Target, Escherichia coli large ribosomal subunit protein uL24: AAKIRRDDEVIVLTGKDKGKRGKVKNVLSSGKVIVEGINLVKKHQKPVPALNQPGGIVEKEAAIQVSNVAIFNAATGKADRVGFRFEDGKKVRFFKSNSETIK

Starting design, an 81-residue minibinder: QNPPLSVKDFRIYLELYRSDEEFPPEQNLVEAREFLEKYMEGNRYSKKEIDKFISIINEIFPDVSDDDKKEFIEMLRRHEQ

Structure prediction before any mutation:
């Protein structure tokens, strides 16, 4: 089971964005994640006139290694670790620091 | 509301995103899905059209894993009549 999933709040552990938080947009099978507001790069967006998409320079999140983020525990205000347990016959994630279930 | 997306325009769009060398192909597919999800709002498509869209994803992004295509395919299926 994946420890980090789409829609999780995560905090960046290293690099230029260390300490910043964001919501996971996507988890890629390459072991990378795309996180809102994190690792922004300038990208040349190609126009698609048939769909009314203009071209230009846009800022987009480039994927980062999942090992560079940790789940953020809003209750403790800190980075945390993910554990697994069964609740009502279902395997669920929980925050290791306070044993609360991760939705 | 946008007009219904044709199979021809879907292919053109994916081919342009495939040609993008600034991101890896699996991230280019995420970017394409985010735009098209908004573009396709309010429209429904036949199973034949959806199956054709999916076949085009597989044709243009053959090196992207099924796991990385899953959200796009699910989004397309939600637009089936």
């Amino acid at each position: 089971a994946a420890k980090i999933r789409r829609d999780d709040e995560v905090i960046v552990l290293t690099g230029k964005d260390k300490g910043k938080r964001g919501k996971v947009k996507n988890v890629l099978s390459s072991g990378k994640v795309i996180v809102e507001g994190i690792n922004l790069v300038k990208k040349h967006q190609k126009p698609v006139p048939a769909l009314n998409q203009p071209g230009g320079i846009v800022e987009k999140e480039a994927a980062i290694q999942v090992s560079n983020v940790a789940i953020f525990n809003a209750a403790t205000g800190k980075a945390d670790r993910v554990g697994f347990r069964f609740e009502d016959g279902k395997k669920v994630r929980f925050f290791k620091s306070n044993s609360e279930t991760i939705k | 509301q946008n007009p219904p997306l044709s199979v021809k325009d879907f292919r053109i769009y994916l081919e342009l995103y495939r040609s993008d060398e600034e991101f890896p192909p699996e991230q280019n597919l995420v970017e394409a899905r985010e735009f098209l999800e908004k573009y396709m709002e309010g429209n429904r498509y036949s199973k034949k059209e959806i199956d054709k869209f999916i076949s085009i994803i597989n044709e243009i992004f053959p090196d992207v894993s099924d796991d990385d295509k899953k959200e796009f395919i699910e989004m397309l299926r939600r637009h089936e009549q």

The site on the target spans strands bearing Lys25, Asn26, Leu28, Ile34, Val41, Lys43 and Lys60, and loops bearing Arg6, Ser29, Val48, Leu51, Gln53 and Ala62. All structures and effects here come from a model's assessment of the interface, not from measurement. Each mutant is made from and compared with the working design, the best so far.

## Mutant 1

What does E22M/E26D do to the starting design?

Result: Computed binding goes down sharply. Originally, the binder's loop residue Glu22 lies against target Lys43 and hydrogen-bonds to His44, while its Glu26, in helix 2, touches target Leu28. The mutant cannot be placed reliably, so contacts cannot explain the loss.

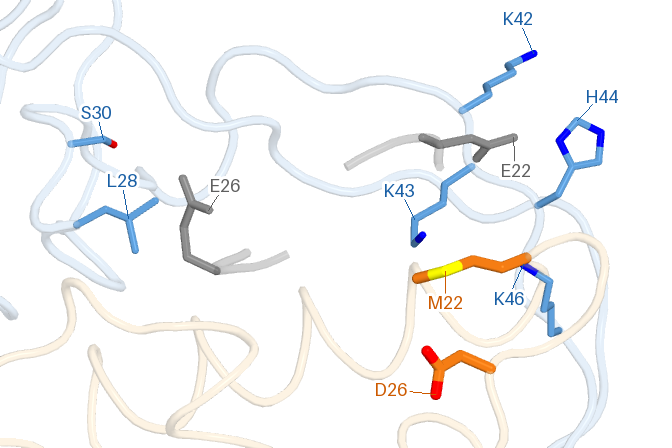
E22M/E26D overlaid on the earlier pose near target Leu28, Lys43 and His44, with old side chains gray, new ones orange and target residues blue. Only one of the repeated predictions is pictured each time, with dashes for its possible hydrogen bonds; the text counts only contacts that most of the models share.

## Mutant 2

How does E26D/R33Q, within helix 2, fare?

Result: It is predicted to bind far worse. Both substitutions shorten binder side chains: Glu26, which meets target Leu28, and Arg33, which grazes target Asn26. No dependable pose emerges, and neither change can be blamed alone.

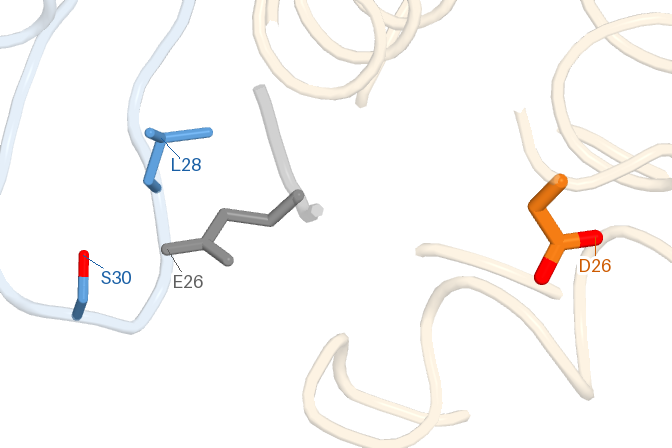
E26D overlaid on the earlier pose beside target Leu28 and Ser30.

## Mutant 3

What follows from Q27D/L36M?

Result: A large predicted loss. In helix 2, binder Gln27 rests on target Ile34 and Ala62 and hydrogen-bonds to the backbone of Glu61 and Ala63; binder Leu36 only brushes target Leu51. The shorter aspartate may fail to reach that backbone, though the new pose is uncertain.

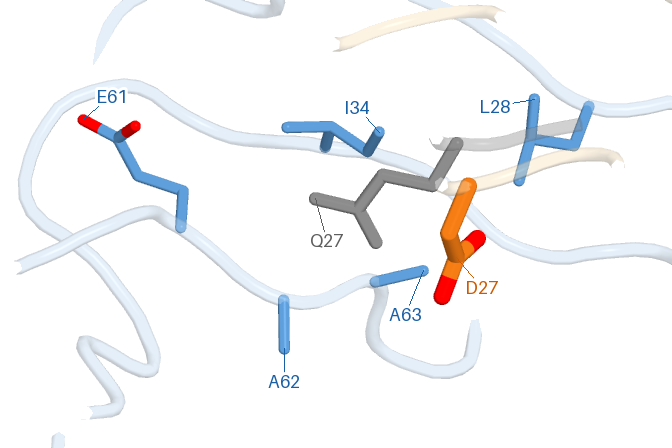
Q27D with target Ile34, Glu61, Ala62 and Ala63.

## Mutant 4

Which way does Y17S/F23Q move binding?

Result: It is predicted to impair binding severely. Binder Tyr17, in helix 1, hydrogen-bonds to target Gln53, and the binder's loop residue Phe23 nestles against target Val41, Lys43, Lys60 and Ala62. Losing both rings plausibly removes useful packing, but the mutant's placement is unresolved.

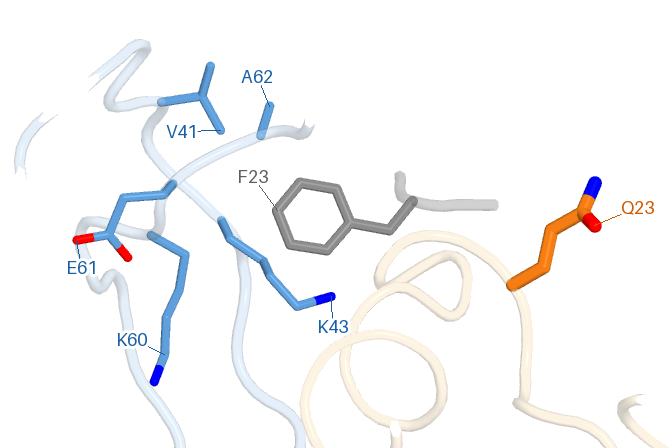
F23Q overlaid on the earlier pose among target Val41, Lys43, Lys60 and Ala62.

## Mutant 5

What is the effect of Y13L/K52E?

Result: Computed binding goes up, and both substitutions enter the working design. In helix 1, binder Leu13 keeps the tyrosine's contacts with target Val48 and Leu51, nonpolar partners suited to leucine. Binder position 52, in helix 3, reverses charge but has no lasting target contact either way. The contacts leave the gain unexplained.

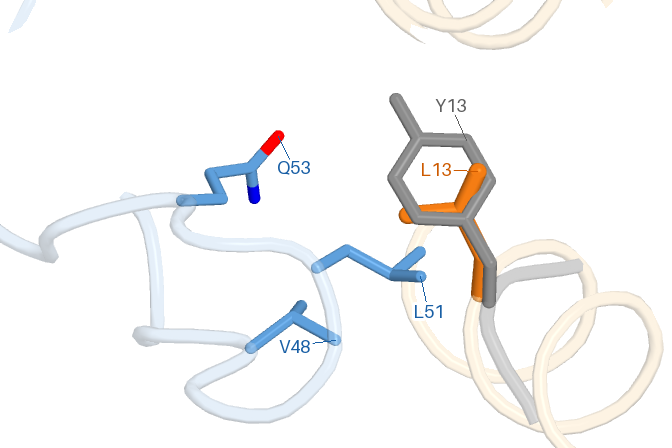
Y13L beside target Val48, Leu51 and Gln53.

## Mutant 6

How does F23I/E34G compare?

Result: It is predicted to bind much worse. Binder Ile23 retains target Lys60 and Ala62 but misses Val41 and Lys43, suggesting that the ring's breadth matters. Binder Gly34 gives up a salt bridge to target Lys25 and may loosen helix 2. Elsewhere, binder Asp20 gains a bridge to target Lys60, but binder Val30 loses target Ile34.

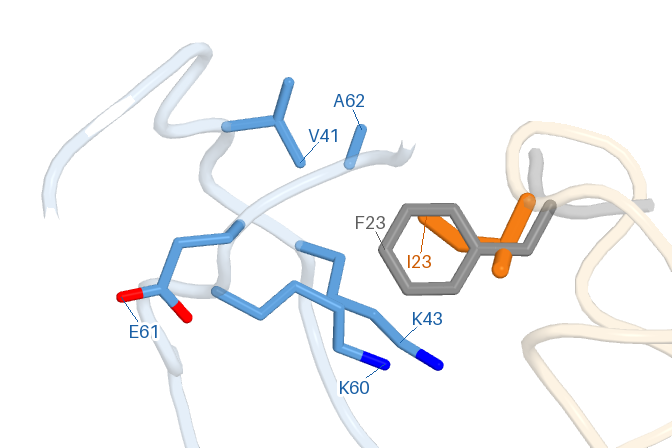
F23I with target Val41, Lys43, Lys60 and Ala62.

## Mutant 7

What happens with D20I/F35Y?

Result: A predicted loss. In the binder's loop, Ile20 replaces a salt bridge to target Lys43 with packing. In helix 2, Tyr35 still touches target Gln53 but trades packing against Leu51 for a hydrogen bond to its backbone. Contacts with target Lys25, Asn26 and Ile34 also lapse, so the cost may be shared.

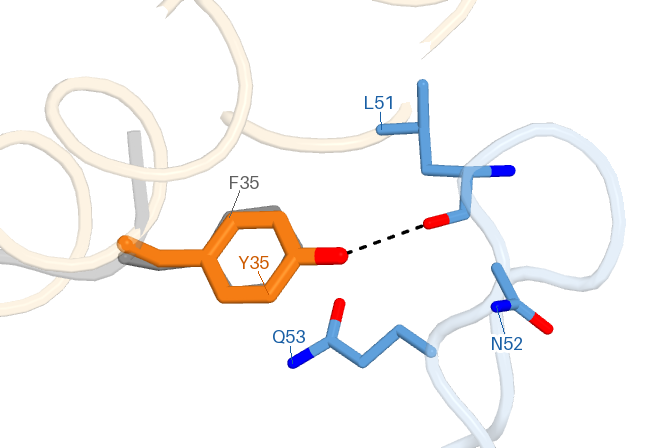
F35Y near target Leu51, Asn52 and Gln53.

## Mutant 8

What does Y39K/D68L do?

Result: Computed binding drops steeply. Binder Lys39, in helix 2, hardly reaches target Leu51, where the tyrosine rested. Binder Leu68, in helix 4, touches target Leu28 but forfeits aspartate's hydrogen bonds to Ser29. Binder Ser65 and Tyr17 also lose hydrogen bonds, and new ones from binder Glu26 to target Ser29 apparently cannot compensate.

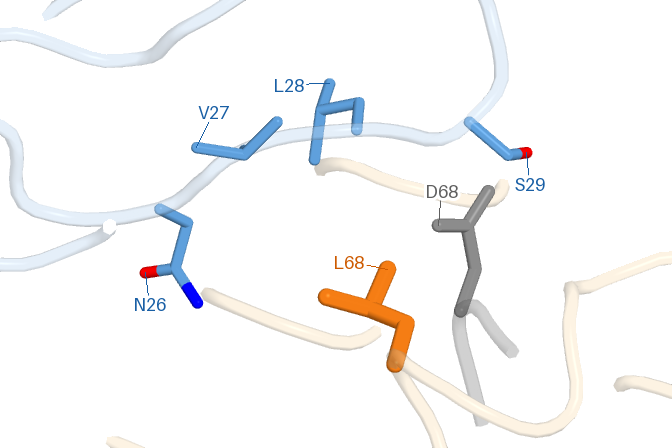
D68L beside target Leu28 and Ser29.

## Mutant 9

Where does D9N/E26D leave binding?

Result: The pair is predicted to improve binding and is carried forward. Binder Asn9, in helix 1, touches target Leu51 as the aspartate did. Binder Asp26 releases target Leu28 but keeps the hydrogen bond to Ser30 that glutamate makes by this stage. A neutral residue may suit the nonpolar Leu51 better. E26D also appeared in two large losses, so its partner substitution or background seems to matter.

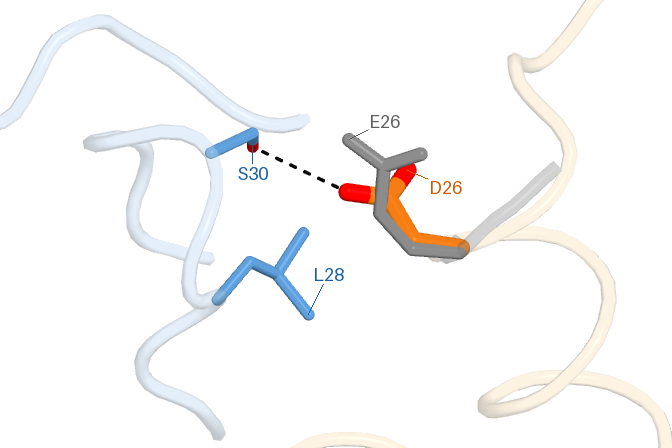
E26D with target Leu28 and Ser30.

## Mutant 10

How does L5Y/E34I turn out?

Result: A large predicted loss, with no trustworthy pose. The binder's loop residue Leu5 had rested on target Leu51, and its Glu34 had paired with target Lys25. Tyrosine may fit poorly, or the branched isoleucine may strain helix 2.

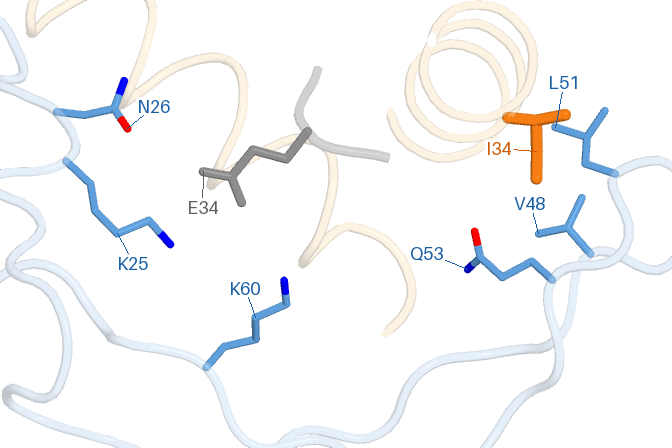
E34I overlaid on the earlier pose, with target residues including Lys25 and Asn26.

## Mutant 11

What comes of D20M/D26N?

Result: The mutant is predicted to bind worse. Binder Met20 touches target Lys46 instead of forming a salt bridge to Lys43. Binder Asn26 keeps the hydrogen bond to target Ser30 and adds contact with Leu28. The missing bridge is the likelier cause, echoing D20I, though neither mutant isolates it.

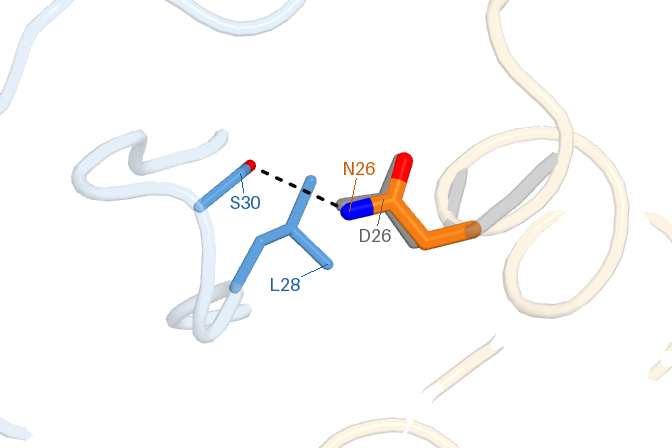
D26N beside target Leu28 and Ser30.

## Mutant 12

How does binding respond to D26Y/E31P?

Result: Computed binding goes far down, and the pose becomes uncertain. Binder Asp26 had hydrogen-bonded to target Ser30, while binder Glu31 had packed and formed a salt bridge with target Lys60. Proline may disrupt helix 2, and tyrosine may crowd the interface.

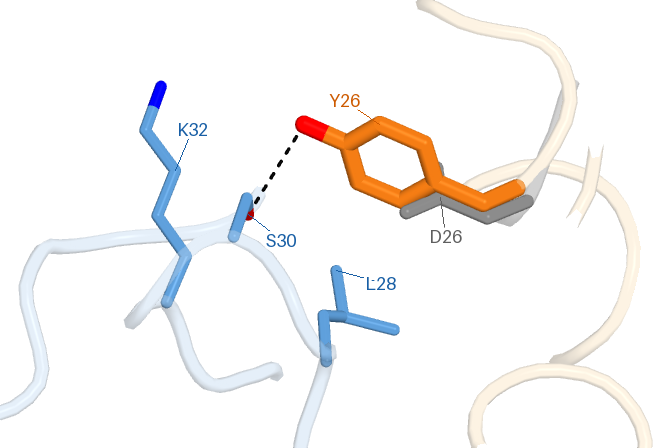
D26Y near target Leu28, Ser30 and Lys32.

## Mutant 13

What is the outcome of E22M/E34F?

Result: A predicted gain, and both substitutions are kept. Binder Met22 abandons hydrogen bonds to target His44 and lies along Lys42 and Lys43. Binder Phe34 rests on target Lys25 in place of the salt bridge. Lysine's hydrocarbon stem can accept nonpolar partners, which may outweigh these losses and a few elsewhere. Neither substitution earns sole credit, and E22M was also part of the loss in mutant 1.

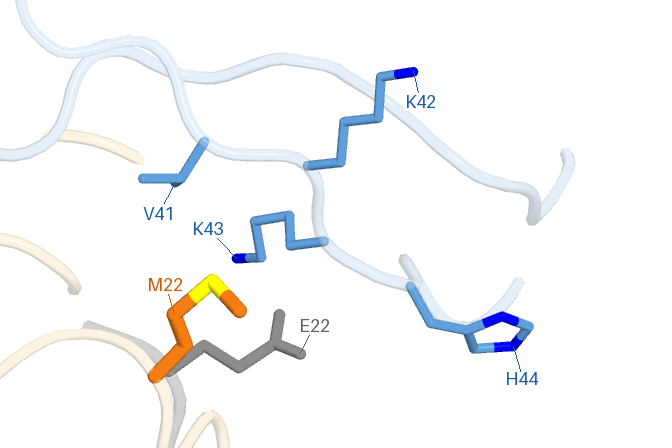
E22M alongside target Lys42, Lys43 and His44.

## Mutant 14

What does V30Q/E31I do in helix 2?

Result: It is predicted to impair binding greatly. Binder Val30 had contacted target Asn26 and Ile34, and binder Glu31 had paired with target Lys60. Making the first polar and the second nonpolar probably mismatches both, although no reliable pose confirms this.

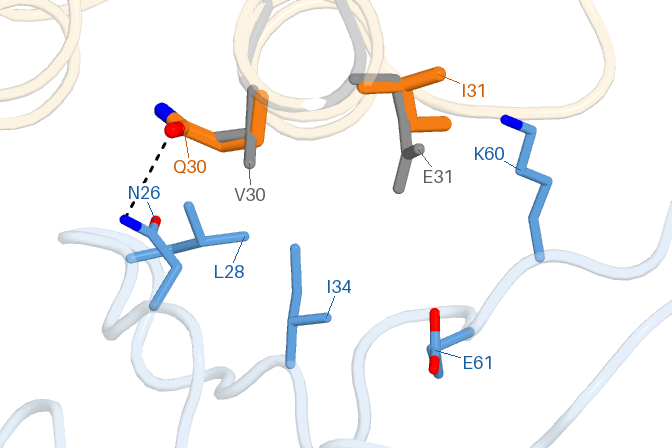
V30Q/E31I with target Asn26, Ile34 and Lys60.

## Mutant 15

How does L5H/R33L fare?

Result: It is predicted to bind far worse. In the working design, Leu5 meets target Leu51, and Arg33 now hydrogen-bonds to target Asn26. Histidine is more polar than leucine, and a leucine side chain cannot hydrogen-bond. Either could matter, but the new contacts are unclear.

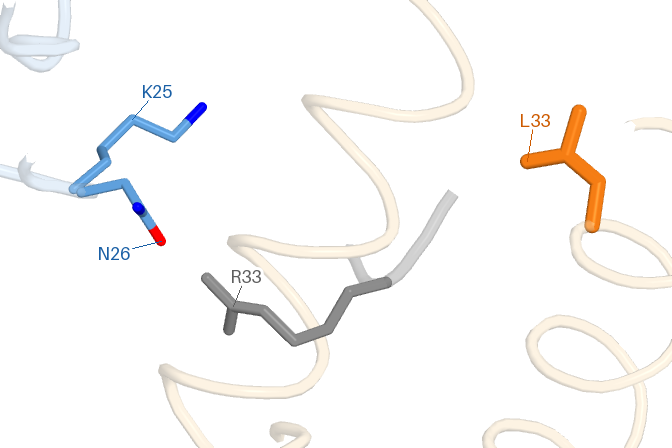
R33L overlaid on the earlier pose near target Lys25 and Asn26.

## Mutant 16

What follows from D26E/R33K?

Result: Computed binding goes down. Binder Asp26 by now touches target Leu28 and hydrogen-bonds to Ser30; glutamate keeps only the Leu28 contact. Binder Lys33 merely skims target Asn26, which bonds to binder Glu71 instead. Since charges are preserved, reach and hydrogen-bond geometry probably matter.

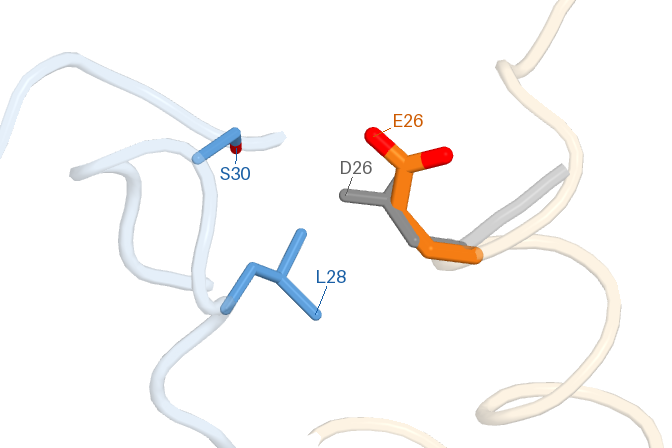
D26E beside target Leu28 and Ser30.

## What the target wants

The best design carries D9N/Y13L/E22M/E26D/E34F/K52E and is predicted to bind far better than the start, with a confidently modelled interface.

Its sequence: QNPPLSVKNFRILLELYRSDEMFPPDQNLVEARFFLEKYMEGNRYSKKEIDEFISIINEIFPDVSDDDKKEFIEMLRRHEQ

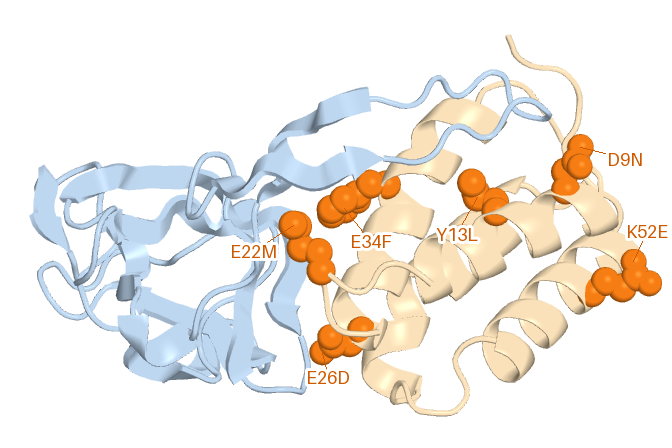
The whole final complex, with the target pale blue, the binder pale orange and side chains that differ from the start as orange spheres.

Because substitutions came in pairs, preferences at single positions are inferences. The predictions favor nonpolar cover for the target's Val48 and Leu51 loop, supplied by binder Leu5, Leu13, Phe35 and Tyr39, with neutral Asn9 alongside. On the target's strands, they favor a broad ring at binder position 23, a small nonpolar residue at 30, and room for Met22 and Phe34 against target lysines.

They also favor well-placed polar groups: binder Asp20 and Glu31 opposite target Lys43 and Lys60, binder Gln27 reaching the target backbone, and binder Asp26, Arg33 and Asp68 hydrogen-bonding to target Ser30, Asn26 and Ser29, respectively. They argue against shrinking binder Phe23, removing the acids at 20, 31 or 68, putting glycine or proline in helix 2, and treating side chains of like charge as interchangeable.